User: I'd like to understand the surface that a nanobody covers on an HTH marR-type domain-containing protein from unclassified Novosphingobium. Number both chains sequentially from the first residue shown.
The target: MFGEPAWDMLLELFVMRMQGSRVRIKNACIAASVPATTALRWIGLLEEHGLIIRSDDTVDHRVRWIELTDQAFHTMYDLLLEQALNDRAAAAADEPGERARSSAGGRR
The starting nanobody: QVQLQESGGGLVQAGGSLRLSCTVSGRISDRSAMGWFRQAAGKGREFVAAMRWGGDLGYHTDSVKGRFTISKDSAKNTMYLQMNSLKPEDTAVYYCAHREGVFPFSLSELYDNWGQGTQVTVSS
What does the binder face?

Model: Mostly helices, with two characters. One part is greasy: target W7, L10, M76 and L79, with T75 among them, receive the nanobody's long CDR3 loop, chiefly through F103. Beside it lies a polar, acidic stretch, where target E82 and N86 meet R52 of CDR2. Further along, target W42 and H49 meet the later part of CDR3. Everything here, complexes and outcomes alike, is a computer prediction; no binding has been measured in an assay. "The template" means the best design so far, and each design changes that template.

User: Take D30S with Y59W. D30, in CDR1, has no steady target contact; Y59, in CDR2, packs against target T75. Predict the outcome on complex formation.

Model: Complex formation is predicted to be strongly disfavoured, so the template stays as it was. The model no longer settles on a reliable arrangement, leaving no new contacts to read. Nothing here shows which substitution is responsible.

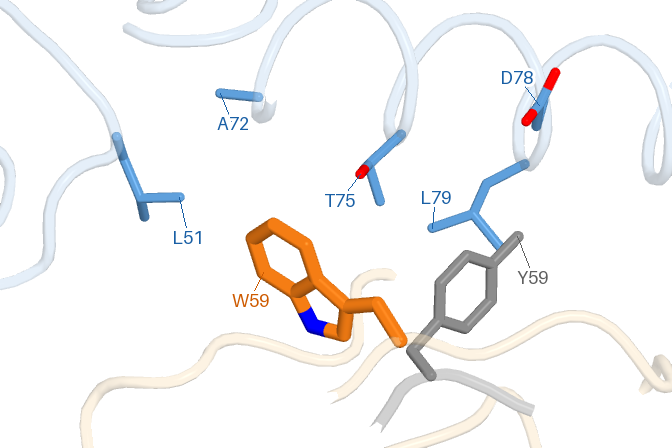
Y59W, with the old side chain in gray, the new one in orange and target residues including T75 and L79 in blue. These views use one predicted model apiece and draw its polar contacts as dashes; the description keeps to bonds found in a majority of the models.

User: Next, S106L with L107I, both in CDR3. S106 hydrogen-bonds to target H49, and L107 packs on W42 and H49. Stronger or weaker?

Model: Weaker, by prediction, and the template is kept. L106 now lies against H49 without the hydrogen bond, while I107 touches L45 and H49. Nearby, binder L110 trades W42 for F2. Contacts move more than they vanish; perhaps bulky leucine fits poorly where small serine sat, but the pair isn't separated.

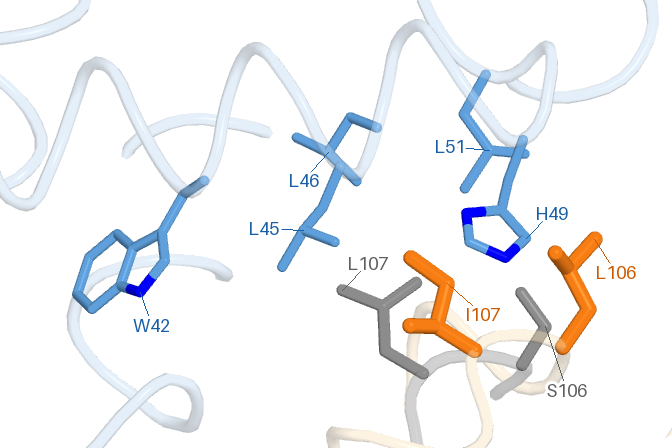
S106L and L107I near target W42, L45 and H49.

User: Would R31S with L57N help or hurt? R31 in CDR1 hydrogen-bonds to the backbone of target R108. L57 in CDR2 packs on E82, and its backbone hydrogen-bonds to that residue.

Model: Neither, really: the prediction is about equal, and the template doesn't change. S31 rests against target G106 and R107 instead. N57 keeps the backbone bond to E82 but not the packing. That bond doesn't depend directly on the side chain, which may be why the swap is tolerated here.

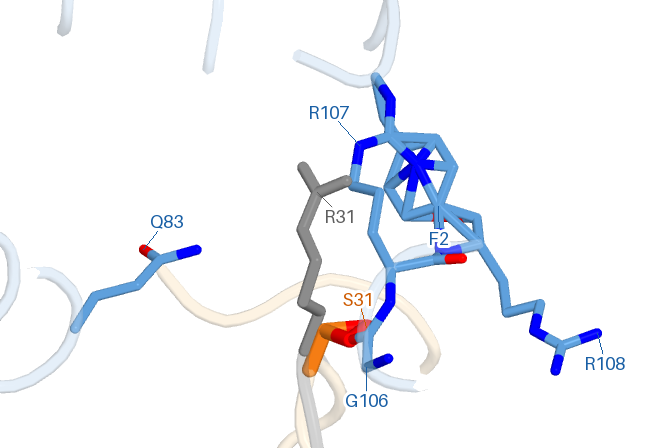
R31S beside target G106, R107 and R108.

User: Now V102P with S108P in CDR3. V102 packs on target L79; S108 has no steady contact. What is the predicted effect on complex formation?

Model: Complex formation is predicted to be favoured, so both prolines enter the template. P102 packs on target W7, and F103 gains L51. There are losses too: S106 gives up its hydrogen bond to H49, and L107 its contact with W42. Compact, nonpolar proline plausibly suits the aromatic face of W7, though P108 still makes no steady contact and its share is unknown.

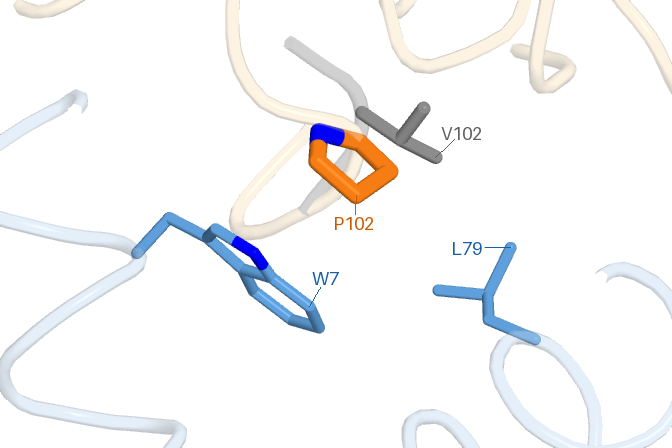
V102P between target W7 and L79.

User: On that template, consider R52S with D56S in CDR2. R52 forms a salt bridge with target E82, packs on Q83 and hydrogen-bonds to N86. D56 has a backbone hydrogen bond to E82, but its negative charge sits close to that acid. Stronger or weaker?

Model: Weaker is the prediction, and the template stands. S52 only grazes L79. S56 keeps the backbone bond and adds another hydrogen bond to E82, yet the design still loses ground. R31 also loses its salt bridge with target D87. Losing arginine's positive charge beside an acidic patch is the likely cost.

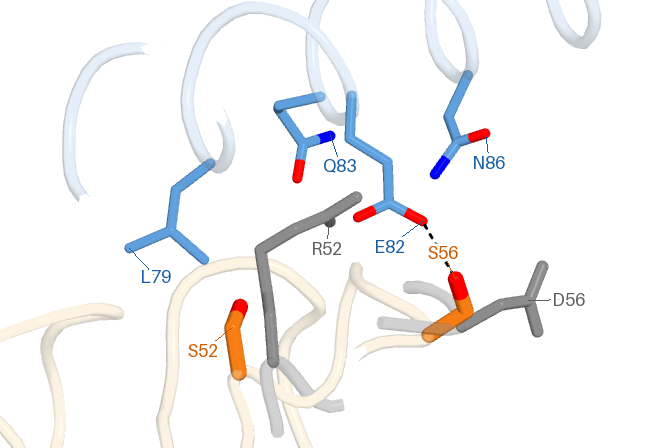
R52S and D56S facing target L79, E82, Q83 and N86.

User: Would L57S with P104W help or hurt? L57 still packs on E82 and holds it through a backbone hydrogen bond; P104, in CDR3, packs on target L10, L46 and L51.

Model: Hurt, and badly, according to the prediction; neither substitution is kept. No dependable complex emerges, so there are no new contacts to compare. Tryptophan is far larger than proline and may not fit among those leucines, but L57S changed at the same time.

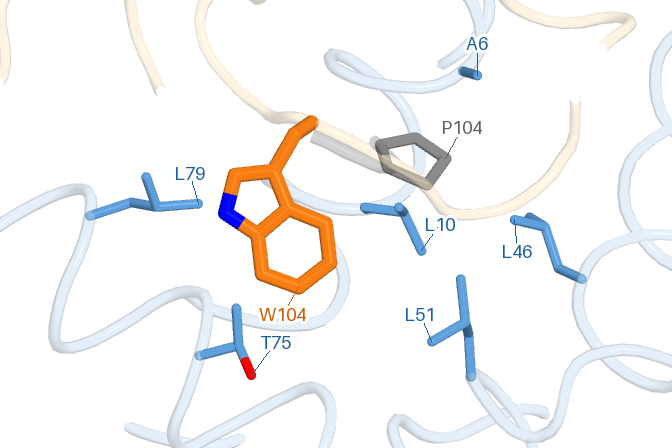
P104W, laid onto the earlier design's pose, near target L10, L46 and L51.

User: Then L57P with F103Y. L57 has the same E82 contacts, and F103 sits among target W7, L10, L51, A72, T75, M76 and L79. Predict the effect on complex formation.

Model: Complex formation is predicted to be strongly disfavoured, and the template is unchanged. Again the model gives no trustworthy placement. Tyrosine adds a polar hydroxyl to a ring in largely greasy surroundings, a possible penalty, but this pair can't tell us whether position 57 or 103 does the damage.

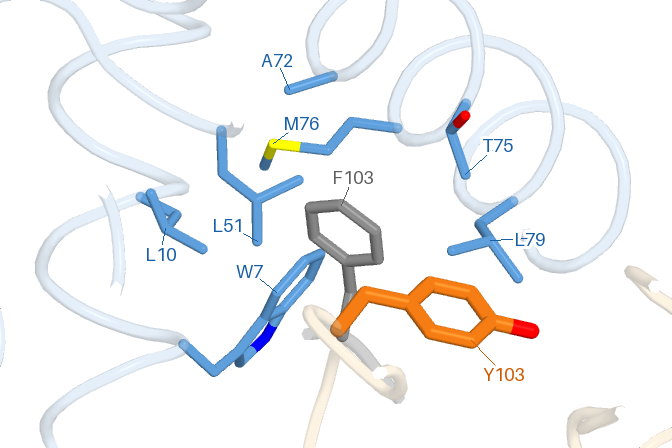
F103Y, laid onto the earlier design's pose, among target W7, L10, M76 and L79.

User: What about Y59W with G101S? On this template, Y59 packs on target T75 and L79, while G101 in CDR3 only brushes E4 and W7. Stronger or weaker?

Model: Stronger, by prediction, and both substitutions join the template. W59 keeps T75 and L79. S101 packs on E4 and W7 and hydrogen-bonds to E4, which glycine's missing side chain couldn't do. That new polar contact may help, while tryptophan offers a broader aromatic surface; their shares aren't separated. Evidently W59 can be accommodated, at least in this setting.

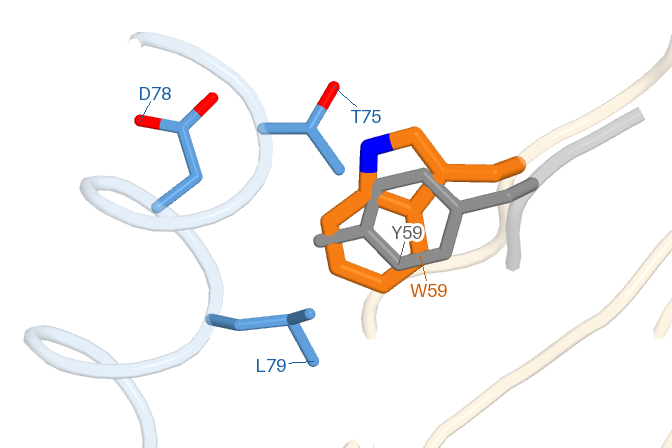
Y59W against target T75, D78 and L79.

User: Would L107R with L110F help or hurt? Both are in CDR3: L107 packs on target L45 and H49, L110 on W42.

Model: Hurt, with a large predicted loss, so the leucines stay. The model can't place this variant reliably. Arginine brings a charge to a spot where leucine met greasy L45, a plausible mismatch, though L110F may contribute.

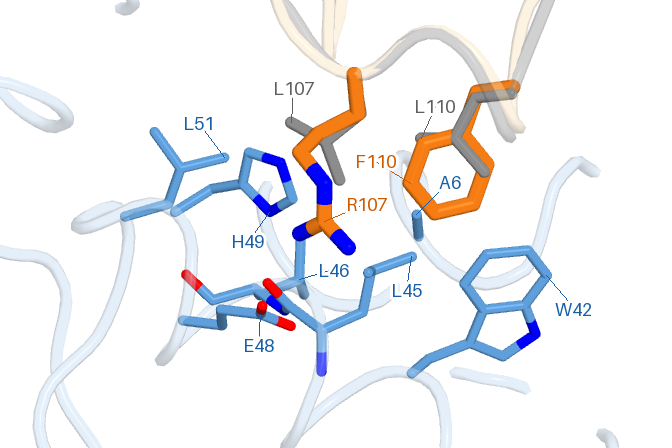
L107R and L110F, laid onto the earlier design's pose, near target W42, L45 and H49.

User: Consider E100R with L107I in CDR3. E100 lightly touches target E4; L107 packs on L45 and H49. What is predicted for complex formation?

Model: Complex formation is predicted to be favoured, and the template takes both. R100 makes only light contact with G3 and E4, while I107 keeps L45 and H49. Replacing a negative charge near acidic E4 with a positive one is the likelier benefit, since the contacts at 107 hardly change. Still, the two arrived together.

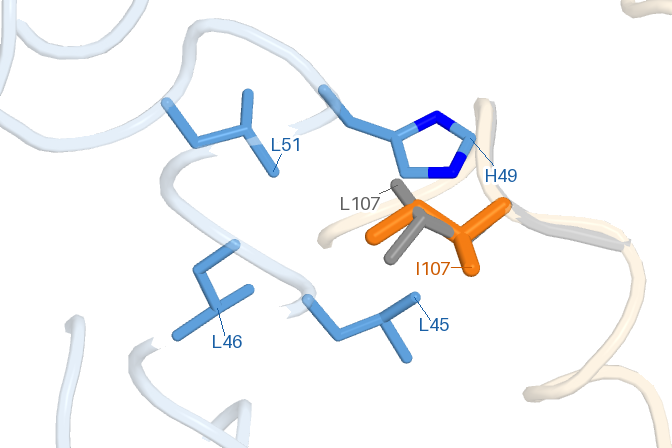
L107I near target L45, L46, H49 and L51.

User: Now R31N with R52A. R31 packs on target Q83, hydrogen-bonds to it and forms a salt bridge with D87. R52 pairs with E82, packs on Q83 and hydrogen-bonds to N86. Stronger or weaker?

Model: Weaker, the prediction says, and both arginines remain in the template. N31 just grazes Q83, and A52 just grazes L79. The backbone of G54 picks up a hydrogen bond to N86, but both salt bridges are gone. Removing two positive charges opposite target acids probably explains much of the loss.

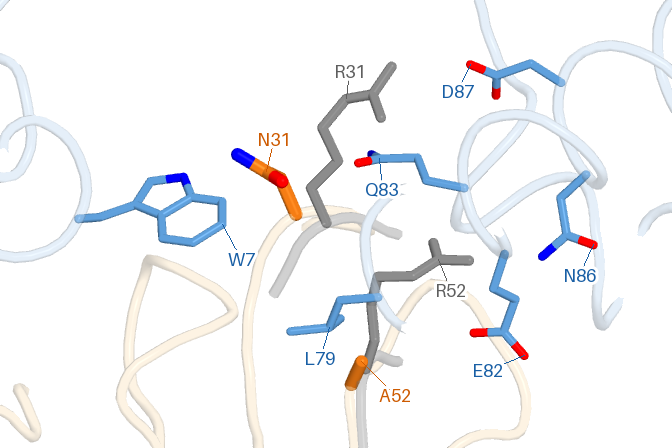
R31N and R52A near target E82, Q83, N86 and D87.

User: Would G55T with I107F help or hurt? G55 in CDR2 lightly touches target E82 and N86; I107 packs on L45 and H49.

Model: Hurt, severely, in the prediction; the template keeps G55 and I107. T55 packs on E82, and F107 reaches L46, H49 and L51. Yet R52 loses its salt bridge with E82 and its bond to N86, gaining only a hydrogen bond to Q83. More packing doesn't compensate; the added bulk may have displaced better contacts, but which substitution did so is unclear.

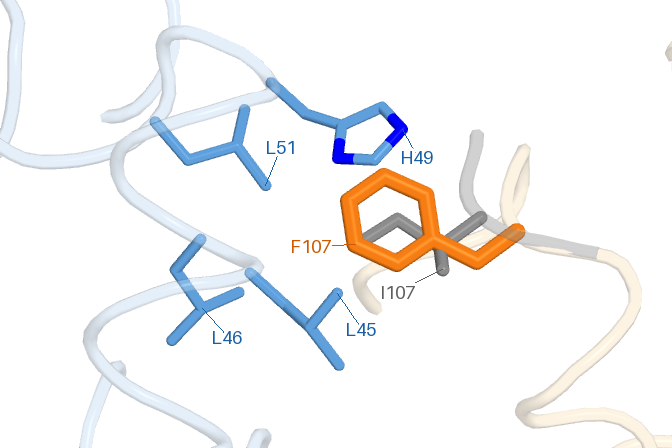
I107F among target L45, L46, H49 and L51.

User: Try P102L with F103Y. P102 packs on target W7 and L79; F103 packs on W7, L10, L51, A72, T75 and M76. Predict the effect on complex formation.

Model: Complex formation is predicted to be disfavoured, and the template stays put. L102 retains both contacts, and Y103 retains all of its predecessor's while adding L79. The complex is still placed confidently, so F103Y doesn't always destroy it. Tyrosine's extra polarity in a greasy pocket is one possible cost, but the contact list doesn't settle the matter.

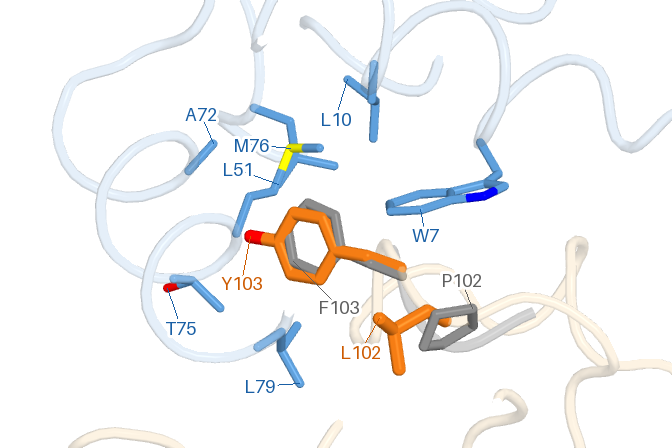
P102L and F103Y near target W7, L10, M76 and L79.

User: And L57K with F103H? L57 packs on E82 and makes the backbone hydrogen bond; F103 fills the same pocket as before. Stronger or weaker?

Model: Much weaker, by prediction, so neither is carried forward. K57 gains a salt bridge with target D78 and keeps E82, but H103 retains only W7, with a hydrogen bond and packing. The whole binding arrangement shifts, and R31 loses D87. Histidine is smaller and more polar than phenylalanine, so it probably fills the greasy pocket poorly; the new salt bridge doesn't rescue the design.

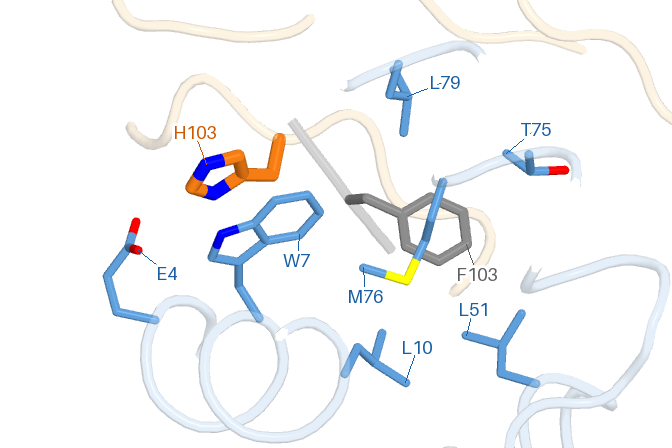
F103H near target W7, L10, M76 and L79.

User: Would R52K with G54A in CDR2 help or hurt? R52 has its E82 salt bridge and its contacts with Q83 and N86; G54 only brushes N86.

Model: Hurt, the prediction says, and the template is retained. K52 packs on L79 and hydrogen-bonds to Q83, losing E82 and N86. The backbone of A54 now bonds to N86. Lysine keeps the positive charge but not the salt bridge, so charge alone seems insufficient at 52, with the caveat that G54A came along.

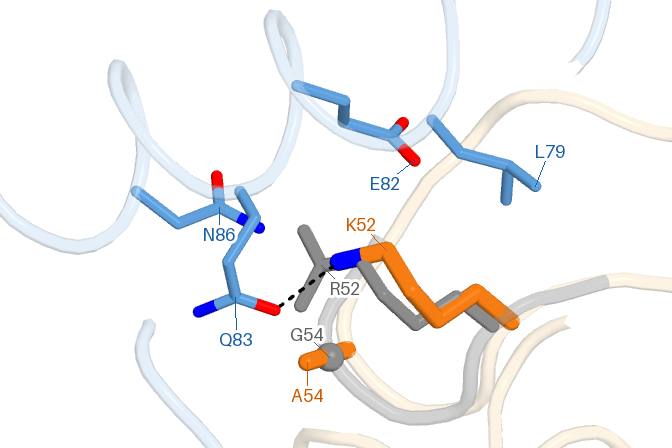
R52K and G54A near target L79, E82, Q83 and N86.

User: Take R100E with P102A. R100 lightly touches target G3 and E4; P102 packs on W7 and L79. What happens to complex formation?

Model: Complex formation is predicted to be disfavoured, leaving the template alone. E100 barely meets E4, and A102 keeps L79 but loses W7. A negative charge back beside E4, and a smaller side chain at 102, could each contribute.

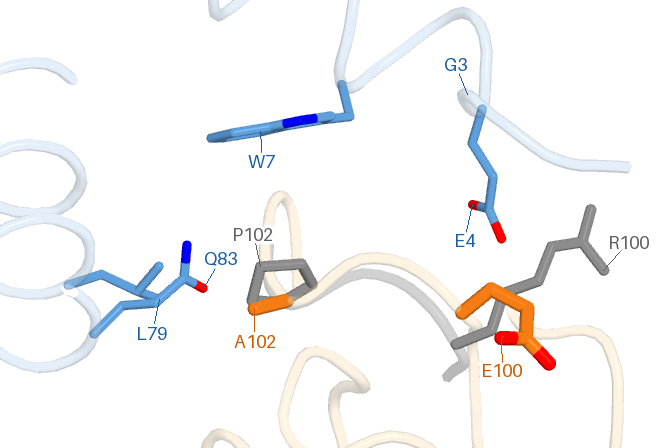
R100E and P102A near target G3, E4, W7 and L79.

User: How about S101T with P108Y? S101 packs on target E4 and W7; P108 lightly touches H49. Stronger or weaker?

Model: Weaker, by prediction, so S101 and P108 remain. T101 still packs on E4 and W7, while Y108 has no steady contact. The loss of so slight a touch hardly explains the result, and the contacts offer no clear reason.

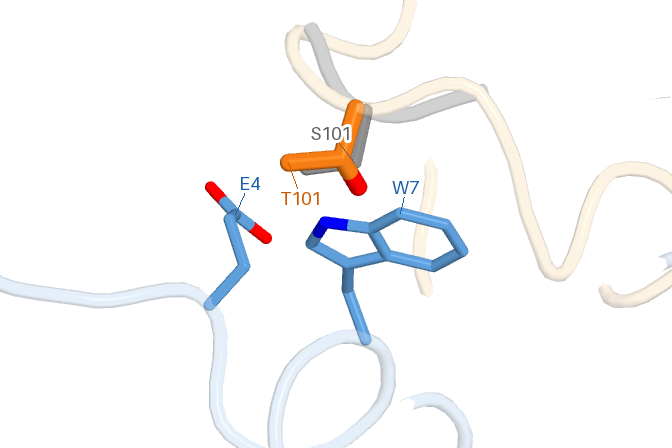
S101T beside target E4 and W7.

User: Which design is best overall, and what separates it from the start?

Model: The template after E100R and L107I remains best, and it is predicted to be far better than the start. It carries Y59W, E100R, G101S, V102P, L107I and S108P.
The best design: QVQLQESGGGLVQAGGSLRLSCTVSGRISDRSAMGWFRQAAGKGREFVAAMRWGGDLGWHTDSVKGRFTISKDSAKNTMYLQMNSLKPEDTAVYYCAHRRSPFPFSIPELYDNWGQGTQVTVSS

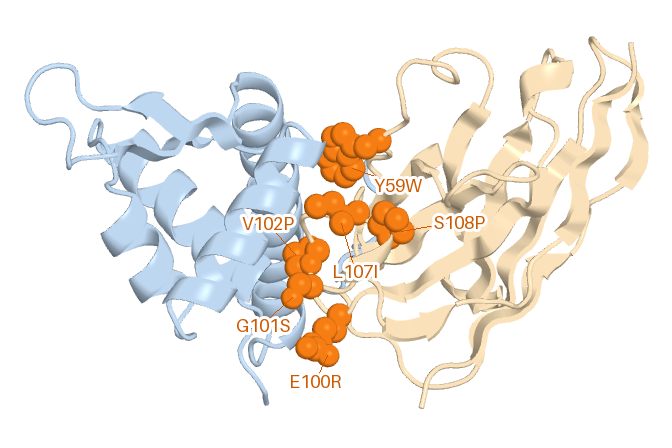
The whole final complex, with the target in pale blue, the binder in pale orange and the side chains that differ from the start as orange spheres.

User: So what does this target want from a binder?

Model: The predictions favor a greasy anchor beside a positively charged edge. At 103, keep phenylalanine for the pocket around target W7, L10 and M76: tyrosine and histidine both lose, though always with a partner change. Compact proline suits 102 and 104; tryptophan at 104 is a risk.

At 52, arginine is the best supported choice, reaching E82, Q83 and N86. Serine, alanine and lysine all lose that salt bridge and fare worse, again in pairs. R31 can add D87, but its value depends on the setting, since R31S with L57N was neutral at the start.

At 107, favor a medium-sized greasy residue, leucine or isoleucine, against L45 and H49, and avoid arginine or phenylalanine. Near E4, positive charge at 100 looks preferable to negative, and small serine works at 101. W59 is useful in the final setting, but its earlier failure with D30S warns against treating it as universally good.

Position 57 is less certain: its backbone bond to E82 recurs, but serine, proline and lysine were tried only alongside changes at 103 or 104. Above all, don't trade the F103 pocket or the R52 salt bridge for extra contacts elsewhere.